Mutating a nanobody against lysozyme

The target is lysozyme, with this sequence: MNIVDLIALFEGYRARAYHCSEGYPTIGYGKKLGPKGAPLDFYQLEVSERVAKFWLEEDIRELAPVANTLCPGLDGVRHGALISMVYQMGERGVKKFKKMLSALAAGDWQRAHDEALDSVWANQTPHRAQKTAIMLLTGEWPA

The starting nanobody, numbered sequentially like the target, was: DVQLQASGGGSVQAGGSLRLSCVASQNLSSFVAVGWYRQVPGSQRERVALIHGDLSLYAGSVEGRFTISRDNAKNSIYLQMNNLKPEDSAVYYCRAYGYNEYWGQGTQVTVSS

The predicted pose of the binder on its target:
Amino acid sequence: MNIVDLIALFEGYRARAYHCSEGYPTIGYGKKLGPKGAPLDFYQLEVSERVAKFWLEEDIRELAPVANTLCPGLDGVRHGALISMVYQMGERGVKKFKKMLSALAAGDWQRAHDEALDSVWANQTPHRAQKTAIMLLTGEWPA
Amino acid sequence: DVQLQASGGGSVQAGGSLRLSCVASQNLSSFVAVGWYRQVPGSQRERVALIHGDLSLYAGSVEGRFTISRDNAKNSIYLQMNNLKPEDSAVYYCRAYGYNEYWGQGTQVTVSS
């Protein structure tokens, strides 16, 4: 498993536009199309799974350096966990996890796991947060 | 300091079943995650199964055939292995995740055709 496959699993594929849980028009593997609340009638398009996956791959390529700036020197799995968090909540959102990021920098995997789960994010998306926290704890993909 | 003692390995014909046990010397409930790993000579150790809270994860090669469980009252971790295949032959290690690394000493499973 790699980070592209993991995020594809978390987001799921939708061929047509829909509103995500936060009200953004969204398509493919979680790609936002426009501002919160925008009518779906403005997005009368369909994307194949292959093209949606290519969009995801390109987005992840751009996020990898962002995740590395948040915590340099991580192994591929833990770096992937940060990429997944940035994809979901943006760099600004992940920067709020100061104790988690400090624990990651120190190699304190148990504490990074605990701090990631001690969050509003974990309450709002518990299954995704649990699998992400397992990656931080173990350094292994969650499947 | 916690020690893990794995047992229950042995020889079985393909299609058979085995149940592995792993007893912690104390306080298994303090670990947020526990798991089973396996290793064949010349290969890296691979995760077979993990319990984290109510979630159980399985390697794709064993899903539907193996079941991990934990009994905190008995400080024990189990792996029920059904419909065994020759490719399941390995040394199996239990693991508990905490601030320190905790590994069992391993138990050999051999599945013959």
């Amino acid at each position: 498993m790699n980070i592209v496959d993991l995020i594809a699993l978390f987001e799921g594929y939708r061929a047509r536009a829909y509103h995500c849980s936060e009200g953004y028009p969204t398509i493919g593997y979680g790609k936002k199309l426009g501002p919160k609340g925008a009518p779906l009638d403005f997005y009368q398009l369909e994307v194949s799974e292959r093209v949606a996956k290519f969009w995801l791959e390109e987005d992840i390529r751009e996020l990898a350096p962002v995740a590395n700036t948040l915590c340099p020197g991580l192994d591929g799995v833990r770096h992937g966990a940060l990429i997944s968090m940035v994809y979901q909540m943006g760099e600004r959102g992940v920067k709020k996890f100061k104790k988690m990021l400090s624990a990651l920098a120190a190699g304190d995997w148990q504490r990074a796991h605990d701090e990631a789960l001690d969050s509003v994010w974990a309450n709002q998306t518990p299954h995704r947060a649990q699998k992400t926290a397992i990656m931080l704890l173990t350094g292994e993909w969650p499947a | 300091d916690v020690q893990l003692q794995a047992s229950g390995g042995g020889s079985v014909q393909a299609g058979g079943s085995l149940r592995l046990s792993c007893v912690a010397s104390q306080n298994l409930s303090s670990f947020v995650a526990v798991g089973w790993y396996r290793q064949v000579p010349g290969s890296q150790r691979e995760r077979v199964a993990l319990i984290h809270g109510d979630l159980s994860l399985y390697a794709g090669s064993v899903e539907g055939r193996f079941t991990i469980s934990r009994d905190n009252a008995k400080n024990s971790i189990y792996l029920q292995m059904n419909n065994l295949k020759p490719e399941d032959s390995a040394v199996y290690y239990c693991r508990a995740y905490g601030y320190n690394e905790y590994w069992g000493q391993g138990t050999q499973v051999t599945v013959s055709s």

The structures were modelled, and every gain, loss or tie in binding was computed rather than measured.

The first mutant, H52L+G98N, ranked far worse than the starting design. Binder H52, in CDR2, had hydrogen bonded to the target's H113 and Q130 and rested against I134, while G98 in CDR3 only grazed target Q110. Leucine has no side-chain group for hydrogen bonding, and asparagine needs more room than glycine. Either could have mattered, but the mutant could not be placed reliably on the target, and the two mutations could not be separated.

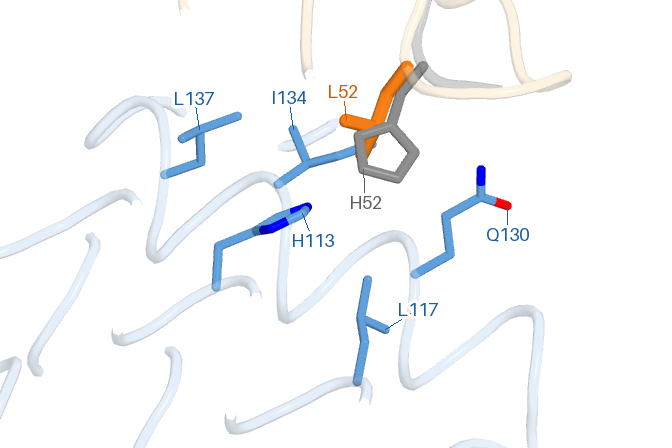
H52L laid onto the earlier design's pose near target H113, Q130 and I134, with the old side chain gray, the new one orange and target residues blue. Only one of the repeated predictions is pictured each time, with dashes for its possible hydrogen bonds; the text goes by what most predictions agree on, which may be fewer bonds.

L55F was predicted to destabilize the complex severely. The original CDR2 leucine lay against the target's Q130 and K131. Phenylalanine kept the position hydrophobic but added a rigid ring, which perhaps did not fit the loop as it stood. With no trustworthy model of this complex, that remained a guess.

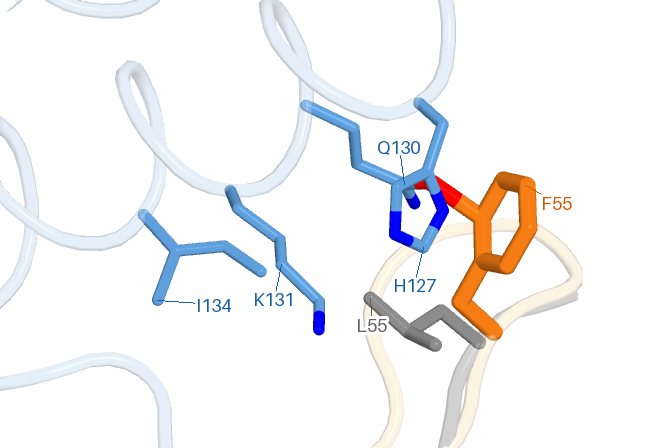
L55F with target H127, Q130, K131 and I134.

L55V was predicted to bind much worse than the start. Valine still touched target Q130 but no longer reached K131, and the binder's nearby L57 lost target I134. The shorter, beta-branched side chain probably covered too little of this helix and unsettled the neighboring packing.

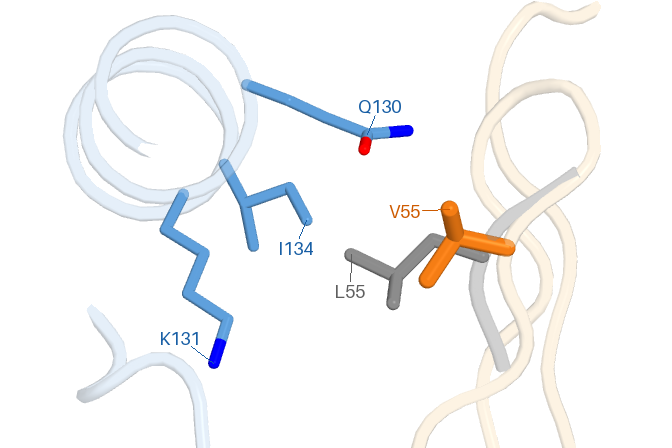
L55V with target Q130, K131 and I134.

Y99R, in CDR3, gave a predicted gain and became the incumbent. The tyrosine had leaned on target Q110, whereas the arginine hardly met it, so the contacts did not explain the improvement. A flexible, charged side chain might suit a polar area that includes the target's D108 and D114, but no salt bridge was seen.

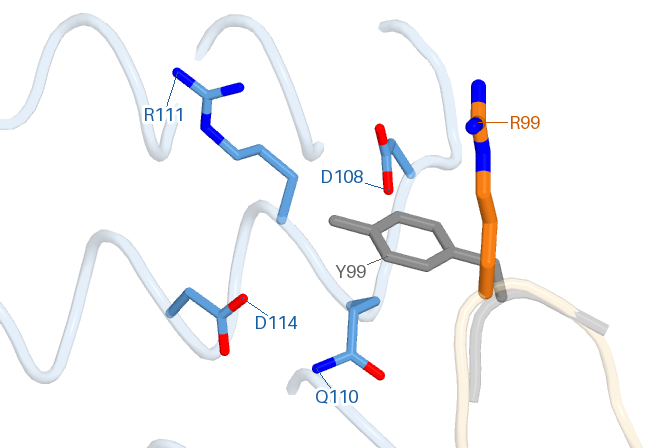
Y99R with target D108, Q110, R111 and D114.

On that background, L55F+Y97W ranked far below the incumbent. F55 touched the target's Q130 and I134 instead of Q130 and K131, while W97 in CDR3 covered target L137 and T138 as the tyrosine had. Binder H52 gained packing against target H113, and R99 a backbone hydrogen bond to target Q110. However, binder L50 lost target I134, and framework R47 stopped packing against target E140. Given its earlier result, L55F was the likelier culprit.

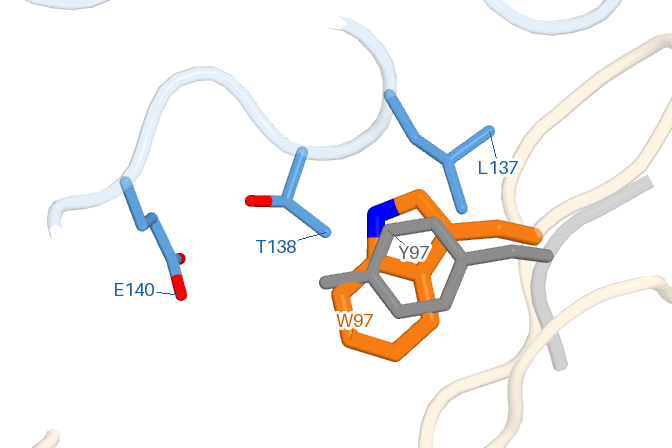
Y97W with target L137, T138 and E140.

V32G+L57R brought a large predicted loss. In the incumbent, V32 of CDR1 sat against target H113, and L57 of CDR2 against target I134 and P142. Glycine removed a side chain altogether, and arginine put a positive charge on a hydrophobic patch close to the target's K131. Both were plausible liabilities, but the binding orientation was too uncertain to assign blame.

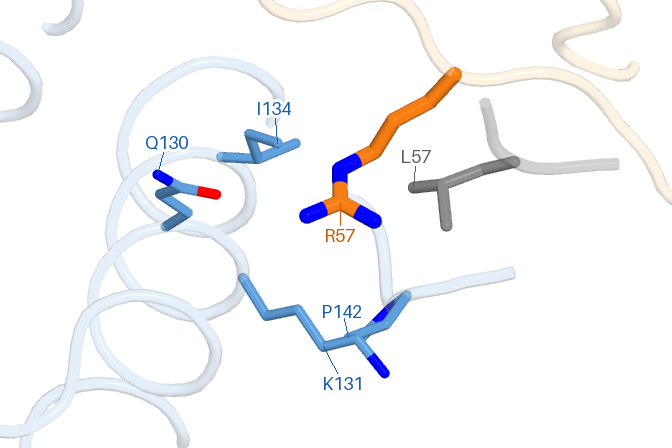
L57R with target Q130, K131, I134 and P142.

Y97W alone ranked about level with the incumbent and was not kept. Either aromatic ring lay across the target's L137 and T138, so the larger one found no new partner. Binder L50 and L57 lost target I134, and R47 its packing against target E140, with little net effect. This pointed further toward L55F as the problem in L55F+Y97W.

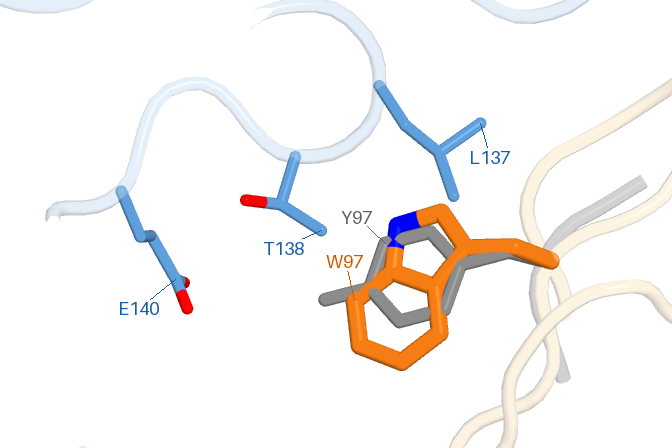
Y97W with target L137, T138 and E140.

L57E was predicted to diminish binding. The glutamate formed a salt bridge with target K131 but gave up the leucine's contacts with target I134 and P142. Binder L55 also lost K131 and R47 its packing against target E140, although R99 gained the backbone bond to target Q110. An exposed salt bridge competes with water, and this one apparently did not repay the lost hydrophobic contact.

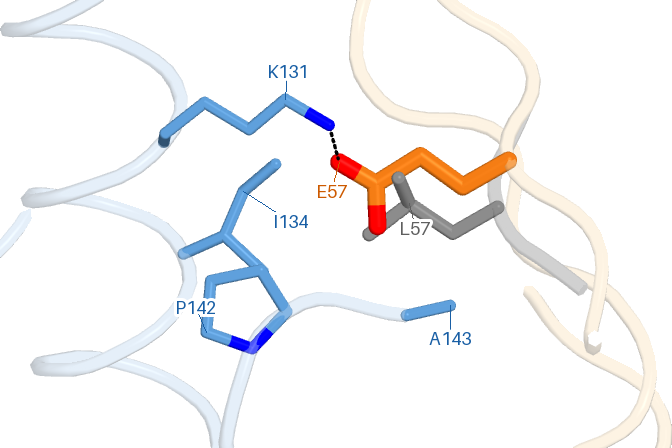
L57E with target K131, I134, P142 and A143.

H52D left predicted binding essentially unchanged, so the Y99R incumbent stayed. Aspartate kept the hydrogen bond to target H113, the backbone bond to Q130 and the contact with I134, but lost the histidine's other interactions with Q130. Elsewhere, binder R47 and R99 gained hydrogen bonds to target P142 and Q110 respectively, while R47 and L55 lost packing against target E140 and K131. A smaller polar residue seemed able to do the histidine's main job.

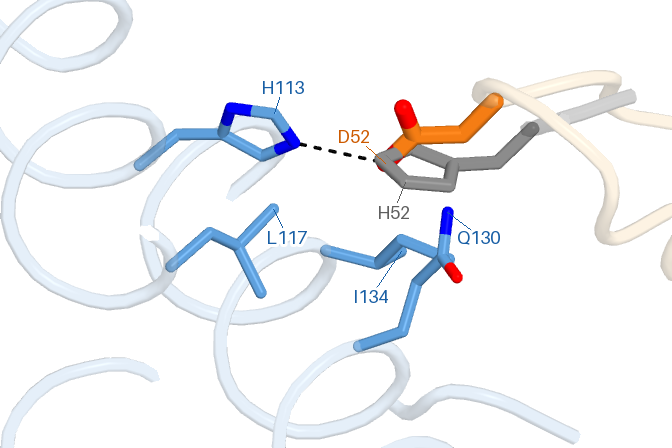
H52D with target H113, L117, Q130 and I134.

L55F by itself, now on the Y99R background, was predicted to bind far worse. The ring touched only target Q130, abandoning K131. Binder R99 gained its backbone bond to target Q110, and R47 lost packing against target E140. With histidine at binder position 52, phenylalanine had repeatedly failed to improve on leucine.

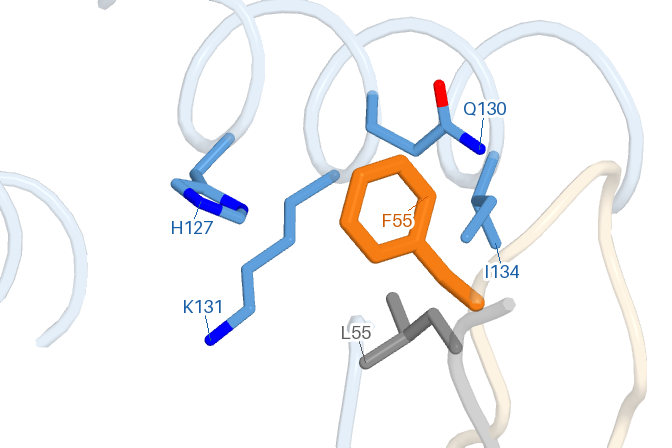
L55F with target H127, Q130, K131 and I134.

H52D+L55F was predicted to stabilize the complex and became the new incumbent, retaining R99. D52 hydrogen bonded to the target's H113 and Q130, while F55 spread over H127, Q130, K131 and I134. The changes at binder R47 and R99 matched those with L55F alone, so they were unlikely to be the cause. Separately, one mutation had been neutral and the other strongly unfavorable, which made this a property of the pair. Aspartate no longer packed against Q130 or I134 as histidine had, and probably left room for the ring to settle along the helix.

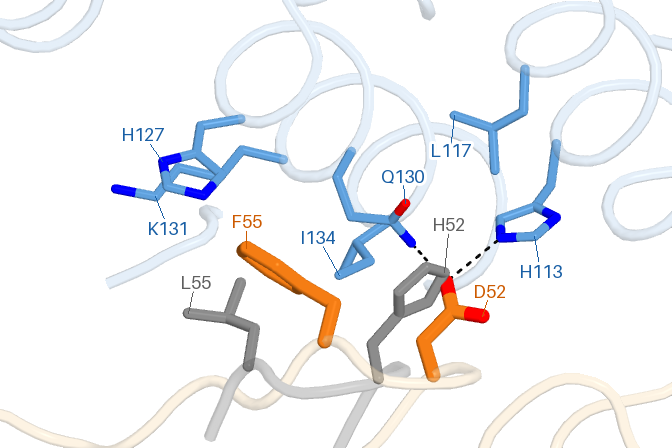
H52D+L55F with target H113, H127, Q130, K131 and I134.

From there, D52W was predicted to diminish binding sharply. Tryptophan kept a hydrogen bond to target Q130 but lost the one to H113. It also moved against target I134, while the binder's L50, F55 and L57 all lost that residue. The bulky indole appeared to displace its neighbors from their shared hydrophobic anchor.

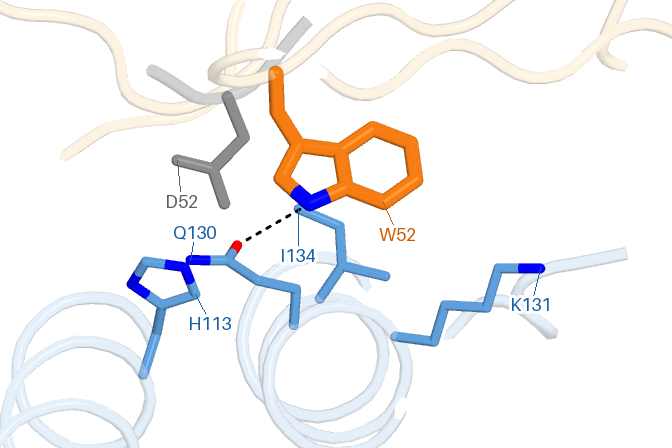
D52W with target H113, Q130, K131 and I134.

D52Y+R99H ranked much worse than the incumbent. Y52 hydrogen bonded to target H113 and pressed against H113, Q130, I134 and L137, but lacked the aspartate's bond to Q130. H99 traded the backbone bond to target Q110 for packing there and a hydrogen bond to target D108. Meanwhile binder V32 lost target Q110 and H113, and L50 lost target I134. Crowding at position 52 would agree with D52W, although R99H could also have contributed.

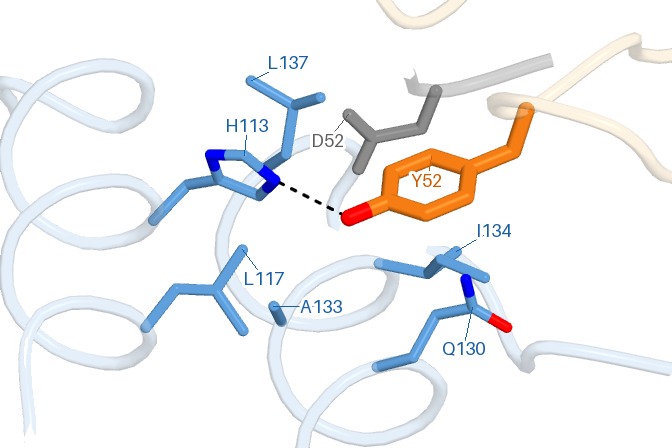
D52Y with target H113, Q130, I134 and L137.

For Y97N+R99Q, the result was a predicted loss. N97 still reached target L137 but not T138, and Q99 preserved the backbone bond to target Q110, which needs no particular side chain. Losing the aromatic ring was the more visible change, but removing the arginine's charge might also have counted, and neither mutation was tested alone.

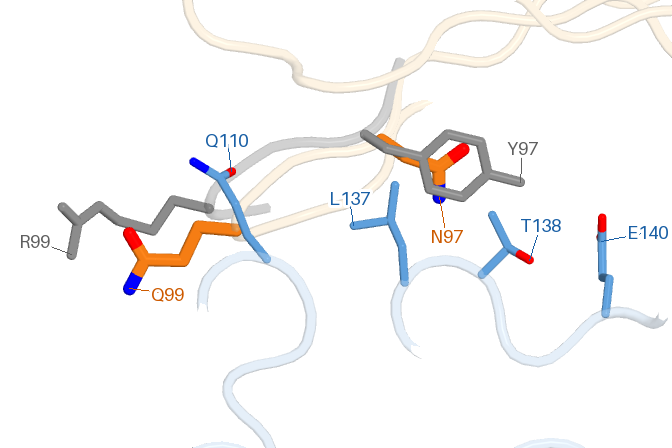
Y97N+R99Q with target Q110, L137, T138 and E140.

F55Y+L57Y was predicted to destabilize the complex greatly. Y55 retained only target Q130 from the phenylalanine's broad footprint. Y57 touched target Q130 and I134 but lost the leucine's contacts with K131 and P142. Binder D52 gained packing against target H113, while R47 lost its hydrogen bond to the backbone of target W141. The added hydroxyl, the second ring or both may have overfilled this part of CDR2.

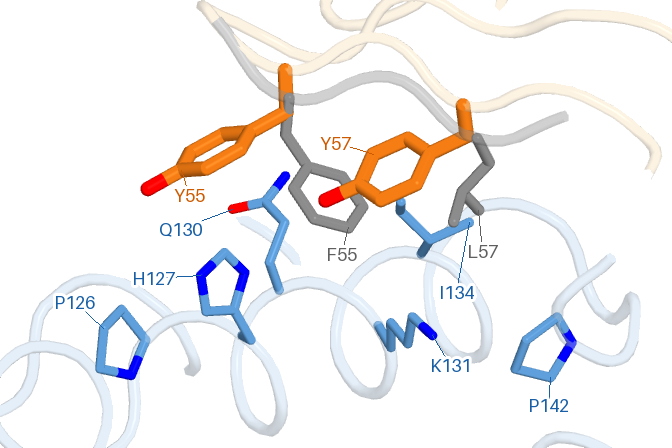
F55Y+L57Y with target H127, Q130, K131, I134 and P142.

The best design overall was H52D+L55F+Y99R, which ranked better than the start and had a confidently modelled interface.

Its sequence was: DVQLQASGGGSVQAGGSLRLSCVASQNLSSFVAVGWYRQVPGSQRERVALIDGDFSLYAGSVEGRFTISRDNAKNSIYLQMNNLKPEDSAVYYCRAYGRNEYWGQGTQVTVSS

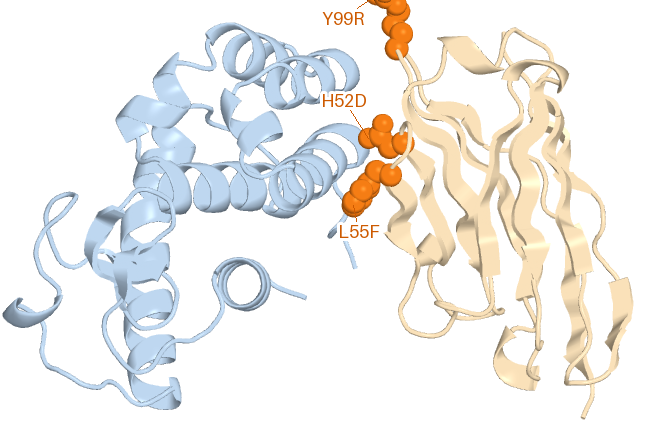
The whole final complex, with the target pale blue, the binder pale orange and side chains that differ from the start as orange spheres.

Against this target, the predictions favored a closely fitted CDR2. Binder position 52 did best with a compact polar side chain that hydrogen bonded to target H113 and Q130, while L50, F55 and L57 shared the hydrophobic surface of target I134. Phenylalanine at 55 was favored only with aspartate at 52, and leucine was the better choice beside histidine.

In CDR3, the predictions supported an aromatic residue at 97 over target L137 and T138, and arginine over tyrosine at 99 near target Q110, for reasons that stayed unclear. Binder V32 lay against target Q110 and H113. At the target's C-terminal loop, binder Y37 hydrogen bonded to E140, R47 and R95 formed salt bridges with it, and R47 also bonded to the backbone of W141 and P142, though these three binder positions were never varied.

The predictions argued against large aromatics at binder position 52, valine at 55, and trading the hydrophobic contact at 57 for a charge. They also cautioned against judging neighboring positions only one at a time, since the best design contained two mutations that had given no predicted gain separately.